# Nanobody substitutions against immunity protein 45

The target was immunity protein 45 of a polymorphic toxin system from Krasilnikovia cinnamomea.

Target sequence: MPEKDGTVKHQGKVATPRVSAAAWTELTGYRAEYLSRGTVLRCPADYPYESVVDFLLIEDLESPSGFSLLVATGYKAGITLVRLPAEALLLRDGIRAVDRAWLVANWNAWIYERGPEGVLVAENYLAIDDPGDRDHG

Starting nanobody, numbered sequentially along the chain: QVQLVESGGGLVQAGGSLRLSCAASGYTVSDYPNGWYRQAPGKERELVAGIDDDDDRTYYADSVKGRFTISRDNAKNTVYLQMNSLKPEDTAVYYCAAHDLVNGFRSYWGQGTQVTVSS

A model of the two together, with the target as the first chain:
């Protein structure tokens, strides 16, 4: 089932999509050794998800690691998919984040059956600051 | 712990009907999305029909729309697939599945029931 998109054409100046440096990169080749809250994991998917599902990394004090993945797209959006275990936590130099190597190694057992190959990472969602700023994308 | 047991498969002539049952134990069928899948020899397993846990929203593969109906009986803890107007192309092993989305994505599968549609 495709996602609904309410984007609107805009005349005049269009904000350049600064898909950050947060441009989508492969999870398995991601340079950083950790993932911070707000990170988006875009995953190829099947029923009961649509053909793509996004998981959002959130802080969750109920989680052993302090982090959970939330389903962020589609009909199932809003479900807390998984409370990540203490082993997923990386603590270094005052940083609290999810250990990327743990996540890759444990993806199929803990997260989802599709992946970790083909899973894309972005540092965050970017808010659309103009109805036309979808870059027709 | 979680178990799914399919029944109701068999041999049927084209144009006929068959009702598959998926008896569940170890969980309540209304707690997870349920699906019926099929796999023909030499082909990948494909979703045939799904039923959502929240509001009974259903999903059907294009090849079966209008002919197959998925349903759930909570009192019997059972999911059904009513298959009408069967075609030889429907010949496959049919599997029921439950998809847990809350403790990491996890799917539970039955062992399958054979459906053979003769022309």
């Amino acid at each position: 089932m495709p996602e609904k998109d309410g984007t609107v054409k805009h005349q005049g100046k269009v904000a350049t999509p600064r898909v950050s440096a947060a441009a989508w990169t492969e999870l398995t080749g991601y340079r950083a050794e950790y993932l911070s809250r707000g990170t988006v994991l875009r995953c190829p998917a099947d029923y009961p998800y649509e053909s793509v599902v996004d998981f959002l990394l959130i802080e969750d004090l109920e989680s052993p690691s302090g982090f959970s993945l939330l389903v962020a797209t589609g009909y199932k959006a809003g479900i807390t998919l998984v409370r990540l275990p203490a082993e997923a936590l990386l603590l270094r130099d005052g940083i609290r984040a999810v250990d990327r190597a743990w996540l890759v190694a444990n993806w199929n057992a803990w997260i989802y059956e599709r992946g970790p190959e083909g899973v894309l990472v972005a540092e965050n969602y970017l808010a659309i600051d103009d109805p036309g700023d979808r870059d027709h994308g | 712990q979680v178990q799914l047991v399919e029944s109701g498969g068999g041999l049927v002539q084209a144009g006929g009907s068959l009702r598959l049952s998926c008896a569940a134990s170890g969980y309540t069928v209304s707690d997870y999305p349920n699906g019926w899948y099929r796999q023909a020899p030499g082909k990948e397993r494909e979703l045939v029909a799904g039923i959502d846990d929240d509001d009974d929203r259903t999903y059907y593969a294009d090849s079966v729309k209008g002919r197959f109906t998925i349903s759930r009986d909570n009192a019997k803890n059972t999911v059904y697939l009513q298959m009408n107007s069967l075609k030889p192309e429907d010949t496959a092993v049919y599997y029921c599945a439950a998809h847990d989305l809350v403790n990491g994505f996890r799917s539970y599968w039955g062992q399958g029931t054979q459906v053979t549609v003769s022309s």

All structures and outcomes here were computed, not measured.

## 1. Asp52Glu + Ser107Leu

Set against Asp52Glu + Ser107Leu, the starting design was the better predicted binder and remained the reference. In CDR2, Glu52 kept aspartate's contact with target Tyr75 and salt bridge to target Lys76. In CDR3, Leu107 only grazed target Glu113, as serine had. The cost may have been indirect, since the losses elsewhere included binder Gly104's backbone hydrogen bond to target Leu81.

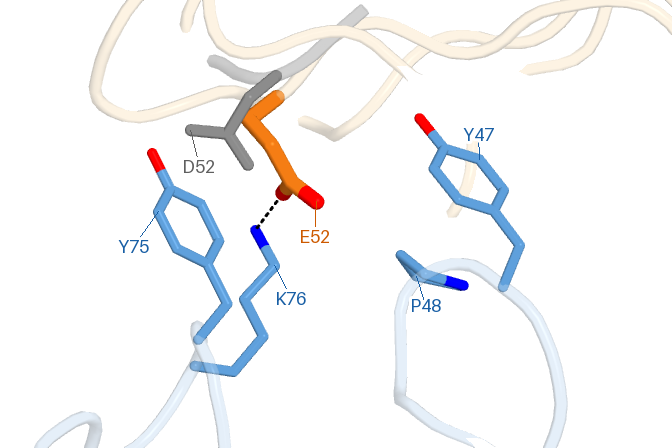
Asp52Glu, with the old side chain gray, the new one orange, and target Tyr47, Pro48, Tyr75 and Lys76 blue. Throughout, dashed lines are the polar contacts of just the one model drawn; the text follows the consensus of the predictions, so the two can differ.

## 2. Asn103Gly + Phe105Ile

Put simply, Asn103Gly + Phe105Ile made the modelled nanobody stick less tightly. Gly103 preserved a CDR3 backbone bond to target Leu81. Phe105 had touched target Pro48, Tyr49, Tyr112 and Glu113 and bonded to the backbone of Ile111. Isoleucine retained only Tyr112, making it the likelier cause.

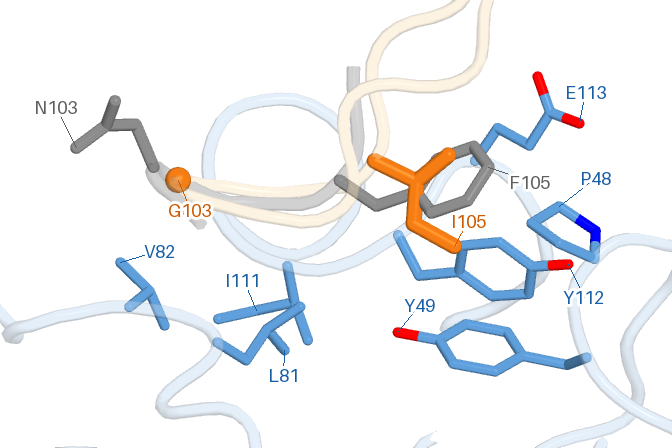
Phe105Ile and Asn103Gly with target Tyr49, Leu81, Ile111 and Tyr112.

## 3. Gly50Val + Leu101Lys

Predicted affinity for Gly50Val + Leu101Lys was severely compromised, and no reliable binding arrangement emerged. Binder Leu101 had rested against target Pro48, Tyr49 and Lys76, where lysine might bury a charge beside another positive residue. Valine might also have crowded CDR2 near target Tyr47.

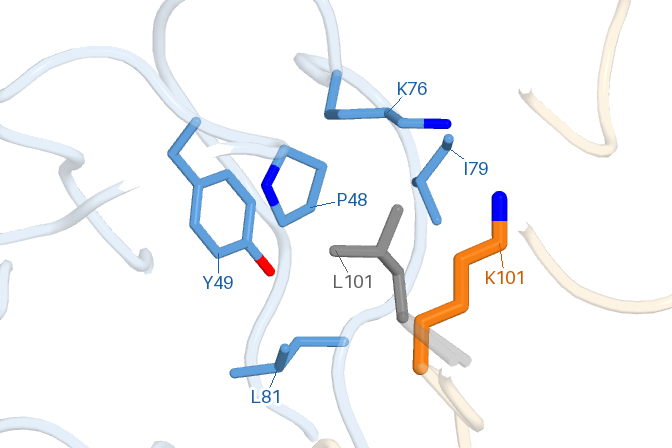
Leu101Lys with target Pro48, Tyr49 and Lys76.

## 4. Arg57Ile + Ser107Pro

Against Arg57Ile + Ser107Pro, the reference was predicted to be much the better binder. Ile57 still met target Tyr75, and Pro107 still brushed target Glu113. However, binder Gly104 and Phe105 lost their backbone bonds to target Leu81 and Ile111, suggesting that rigid proline had distorted CDR3.

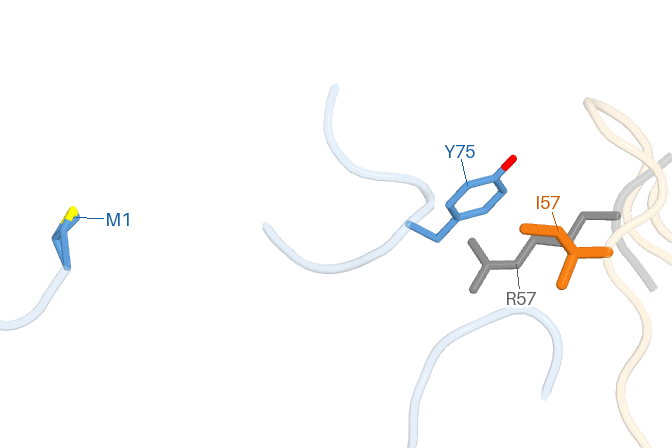
Arg57Ile with target Met1 and Tyr75.

## 5. Asn34Phe + Gly35Ile

Asn34Phe + Gly35Ile loosened the predicted grip greatly, leaving the nanobody's placement uncertain. In CDR1, the Asn34 backbone had hydrogen-bonded to target Tyr47, with Gly35 just in reach of that residue. Two bulky replacements plausibly left the tyrosine too little room.

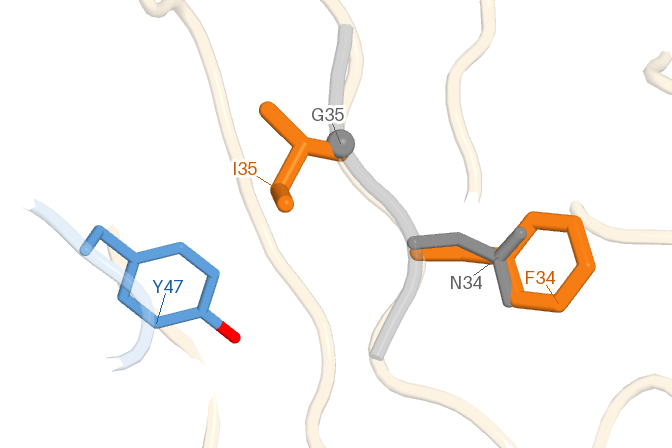
Gly35Ile and Asn34Phe with target Tyr47.

## 6. Arg57Ser + Phe105Ile

Computed affinity for Arg57Ser + Phe105Ile fell sharply. The short serine gave up arginine's contact with target Tyr75, and binder Asp55 lost its hydrogen bond there too. Ile105 reached target Tyr49, Phe55, Leu81 and Tyr112 but again lacked the backbone bond to Ile111. Hydrophobic packing apparently could not offset these losses.

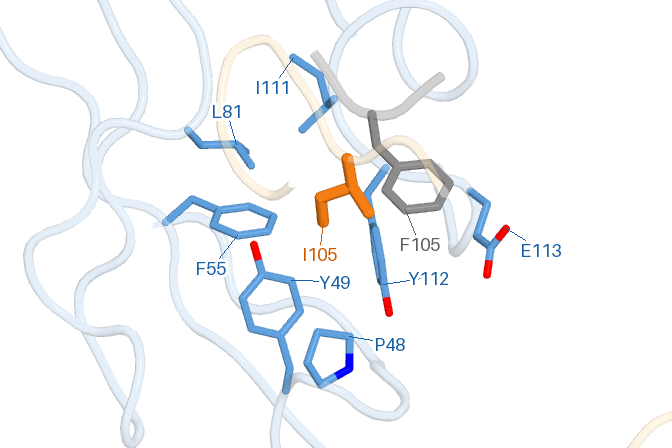
Phe105Ile with target Tyr49, Phe55, Leu81, Ile111 and Tyr112.

## 7. Arg57Leu + Gly104Asp

Arg57Leu + Gly104Asp left the reference far ahead as a predicted binder. No dependable complex was available to explain why. Aspartate may have disturbed the close backbone approach of binder Gly104 to target Leu81, although replacing arginine beside target Tyr75 could also have mattered.

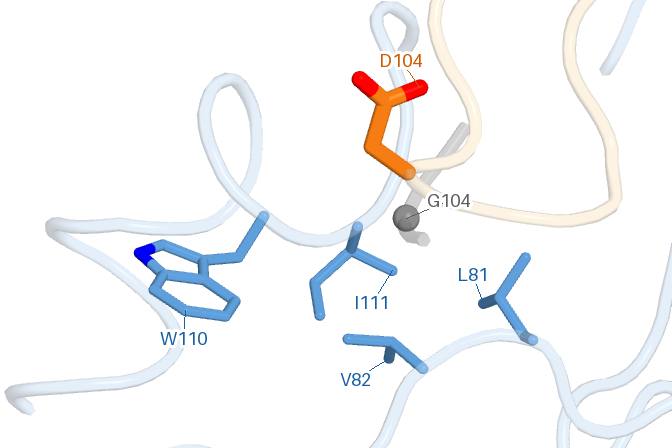
Gly104Asp with target Leu81, Val82, Trp110 and Ile111.

## 8. Leu101Phe + Gly104Leu

With Leu101Phe + Gly104Leu, the nanobody was expected to stick far less tightly. Phe101 kept leucine's partners, but Leu104 lost the backbone bond to target Leu81 and merely skimmed target Ala109. Binder Phe105 and Asp55 also lost their bonds to target Ile111 and Tyr75. A side chain at 104 probably disrupted the loop's fit.

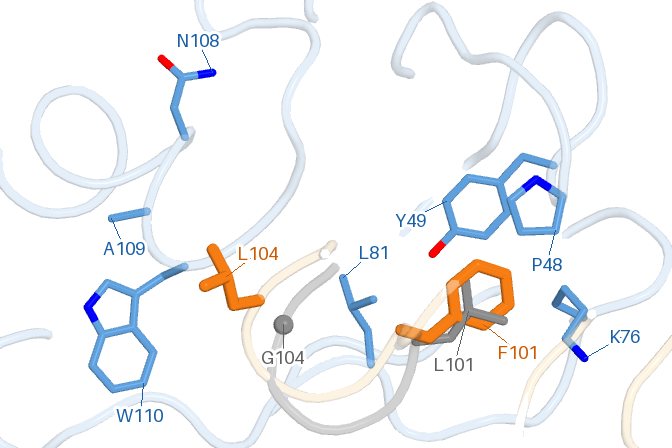
Leu101Phe and Gly104Leu with target Tyr49, Lys76, Leu81 and Ala109.

## 9. Pro33Ile + Leu101Ile

Modelled affinity for Pro33Ile + Leu101Ile was compromised. In CDR1, Ile33 added target Tyr47 and Lys76 to proline's contact with Pro48, but neighbouring binder Asn34 lost its bond to Tyr47. Ile101 traded target Pro48 and Tyr49 for Ile79. Either shift could have been responsible.

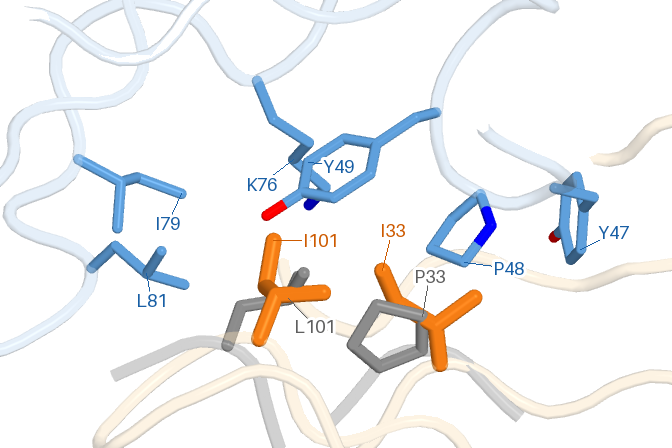
Leu101Ile and Pro33Ile with target Tyr47, Pro48, Tyr49, Lys76 and Ile79.

## 10. Asp52Lys + Phe105Met

Asp52Lys + Phe105Met was predicted to outperform the reference, and replaced it. Lys52 gave up the salt bridge to target Lys76 but hydrogen-bonded to the backbone of target Pro48, while binder Asp53 still paired with Lys76. Binder Asp53 and Asp54 took over from Asp55 and Arg57 at target Tyr75, and binder Asp100 gained a backbone bond to target Tyr49.

Met105 settled among target Tyr49, Phe55, Leu81 and Tyr112 while keeping the backbone bond to Ile111. Its flexible, unbranched chain may have allowed a combination that isoleucine had missed, though neither substitution was tested alone.

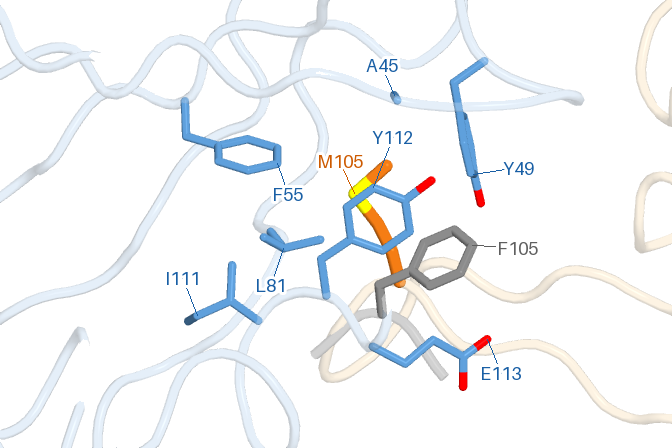
Phe105Met with target Tyr49, Phe55, Leu81, Ile111 and Tyr112.

## 11. Gly35Ser + Ser107Asn

Put simply, Gly35Ser + Ser107Asn weakened the predicted hold. In the new reference, Ser107 bonded to target Glu113 through both backbone and side chain, and asparagine kept only the side-chain bond. Ser35 pressed against target Tyr47, perhaps displacing it, since binder Asn34 and His99 both lost their interactions with it.

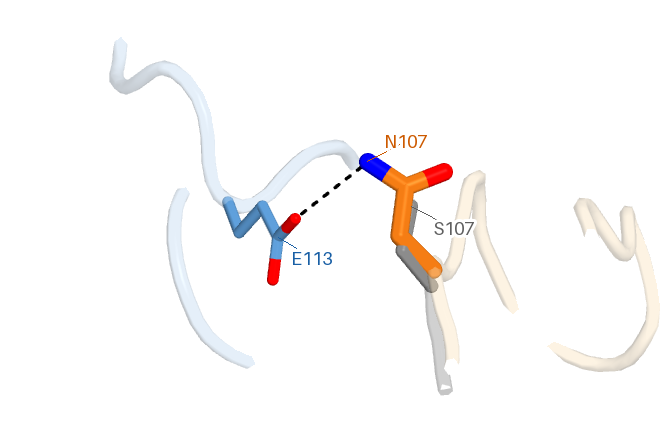
Ser107Asn with target Glu113.

## 12. Asp53Tyr + Arg57Val

Expected affinity for Asp53Tyr + Arg57Val was reduced. Binder position 57 made no lasting contact before or after. Tyr53 forfeited aspartate's hydrogen bond to target Tyr75 and salt bridge to target Lys76. Losing that charge pair seemed the likelier cause, despite new contacts from binder Asp100.

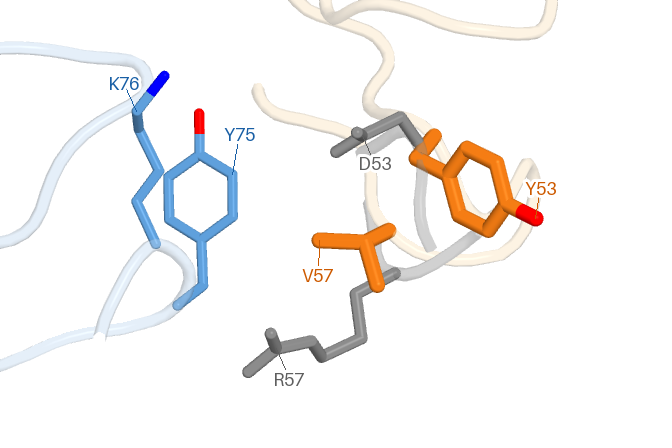
Asp53Tyr and Arg57Val with target Tyr75 and Lys76.

## 13. Tyr59His + Leu101Ile

Tyr59His + Leu101Ile outperformed the reference in predicted binding, and both substitutions were carried forward. His59 in CDR2 had only glancing contact with target Tyr47, like the tyrosine it replaced. Ile101 kept target Tyr49, Lys76 and Ile79 and exchanged Leu81 for Val71. These modest changes did not clearly explain the gain.

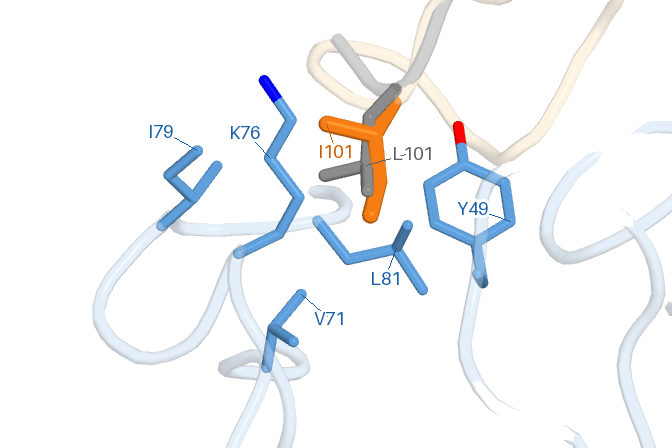
Leu101Ile with target Tyr49, Val71, Lys76, Ile79 and Leu81.

## 14. Arg57Tyr + Gly104Val

Arg57Tyr + Gly104Val made the modelled nanobody stick far less tightly. Tyr57, like arginine, found no stable partner. Val104 touched target Trp110 and Ile111 but surrendered the backbone bond to Leu81, while binder Ile101 lost target Val71 and Ile79. This again suggested a need for glycine at 104.

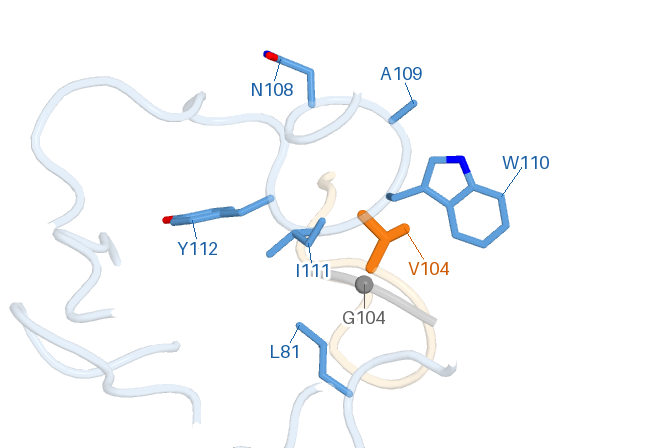
Gly104Val with target Leu81, Trp110 and Ile111.

## 15. Tyr32Leu + Asn103Gly

Predicted affinity for Tyr32Leu + Asn103Gly improved, making this mutant the reference. Neither residue at CDR1 position 32 engaged the target consistently. Asn103 had by now only faint contact with target Leu81 and Trp110, and glycine restored the backbone bond to Leu81. Glycine's conformational freedom plausibly helped, though an indirect contribution from Leu32 remained possible.

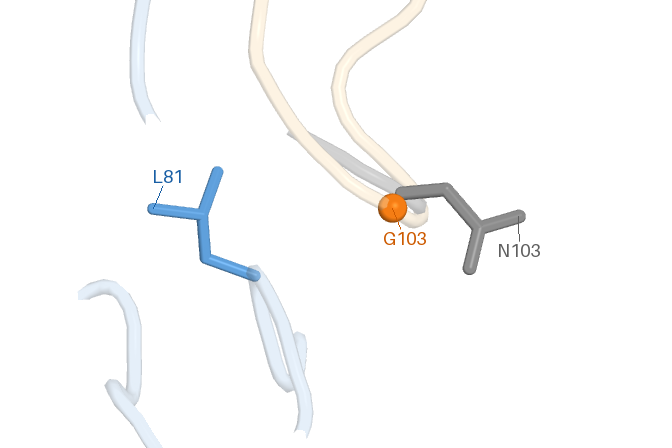
Asn103Gly with target Leu81.

## 16. Pro33Ala + Ile101Leu

Pro33Ala + Ile101Leu roughly matched the reference as a predicted binder and was not adopted. Ala33 retained target Pro48, and Leu101 met the same target residues as isoleucine now did: Tyr49, Val71, Lys76, Ile79 and Leu81. This patch appeared to accept either aliphatic isomer.

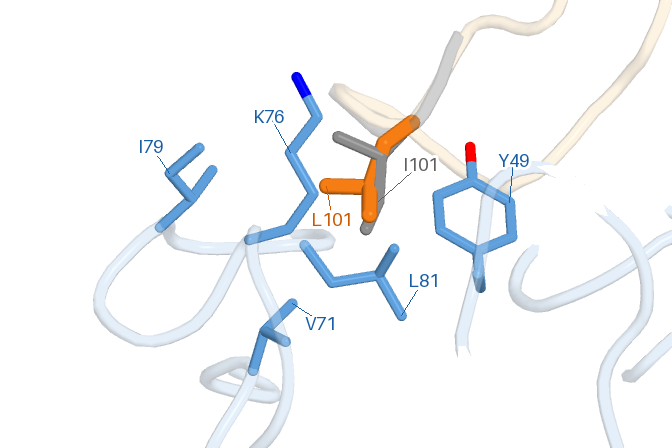
Ile101Leu with target Tyr49, Val71, Lys76, Ile79 and Leu81.

## 17. Gly50Leu + Asp53Ile

Gly50Leu + Asp53Ile greatly weakened the predicted hold, and the complex could not be modelled with confidence. Isoleucine lacked the carboxylate that had engaged target Tyr75 and Lys76, while leucine may have overfilled the space beside target Tyr47.

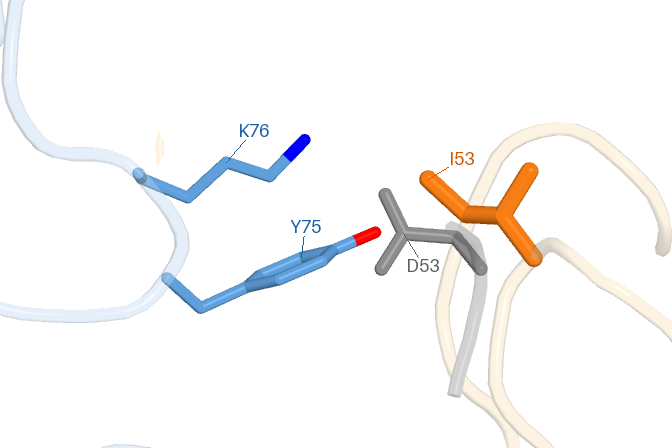
Asp53Ile with target Tyr75 and Lys76.

## The final design and what the target wants

The best design was mutant 15, carrying Tyr32Leu + Asp52Lys + Tyr59His + Leu101Ile + Asn103Gly + Phe105Met. It was predicted to bind far better than the start, with a confidently modelled interface.

Final sequence: QVQLVESGGGLVQAGGSLRLSCAASGYTVSDLPNGWYRQAPGKERELVAGIKDDDDRTHYADSVKGRFTISRDNAKNTVYLQMNSLKPEDTAVYYCAAHDIVGGMRSYWGQGTQVTVSS

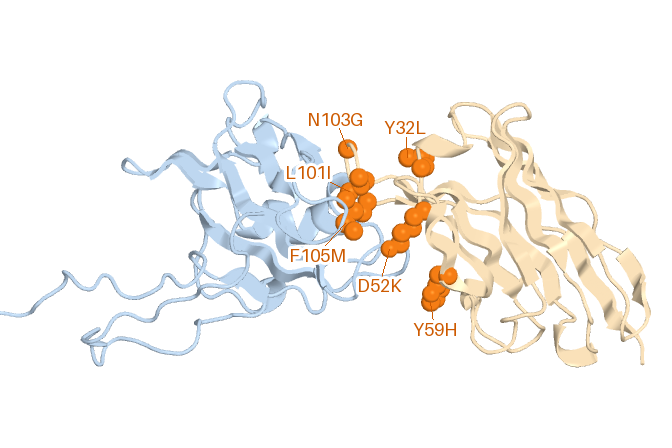
The final complex, with the target pale blue, the binder pale orange and side chains that differ from the start as orange spheres.

The predictions favored a CDR3 whose backbone could hydrogen-bond to target Leu81, Ile111 and Glu113, with glycine at binder positions 103 and 104 and serine at 107. The adjoining hydrophobic surface suited isoleucine or leucine at binder 101 and flexible methionine at 105. In CDR2, they favored Lys52 donating a hydrogen bond to the target Pro48 backbone and acidic Asp53 facing target Tyr75 and Lys76. Glycines at binder 35 and 50 appeared to leave room for target Tyr47, held by the backbones of binder Asn34 and Ile51 and by packing from binder Leu47 and His99.

Because substitutions came in pairs, these preferences remained inferences. The predictions argued against adding side chains at binder 35, 50 or 104, removing the acid at 53, or placing lysine at 101, isoleucine at 105 or proline at 107. New packing repeatedly failed to compensate for lost backbone hydrogen bonds.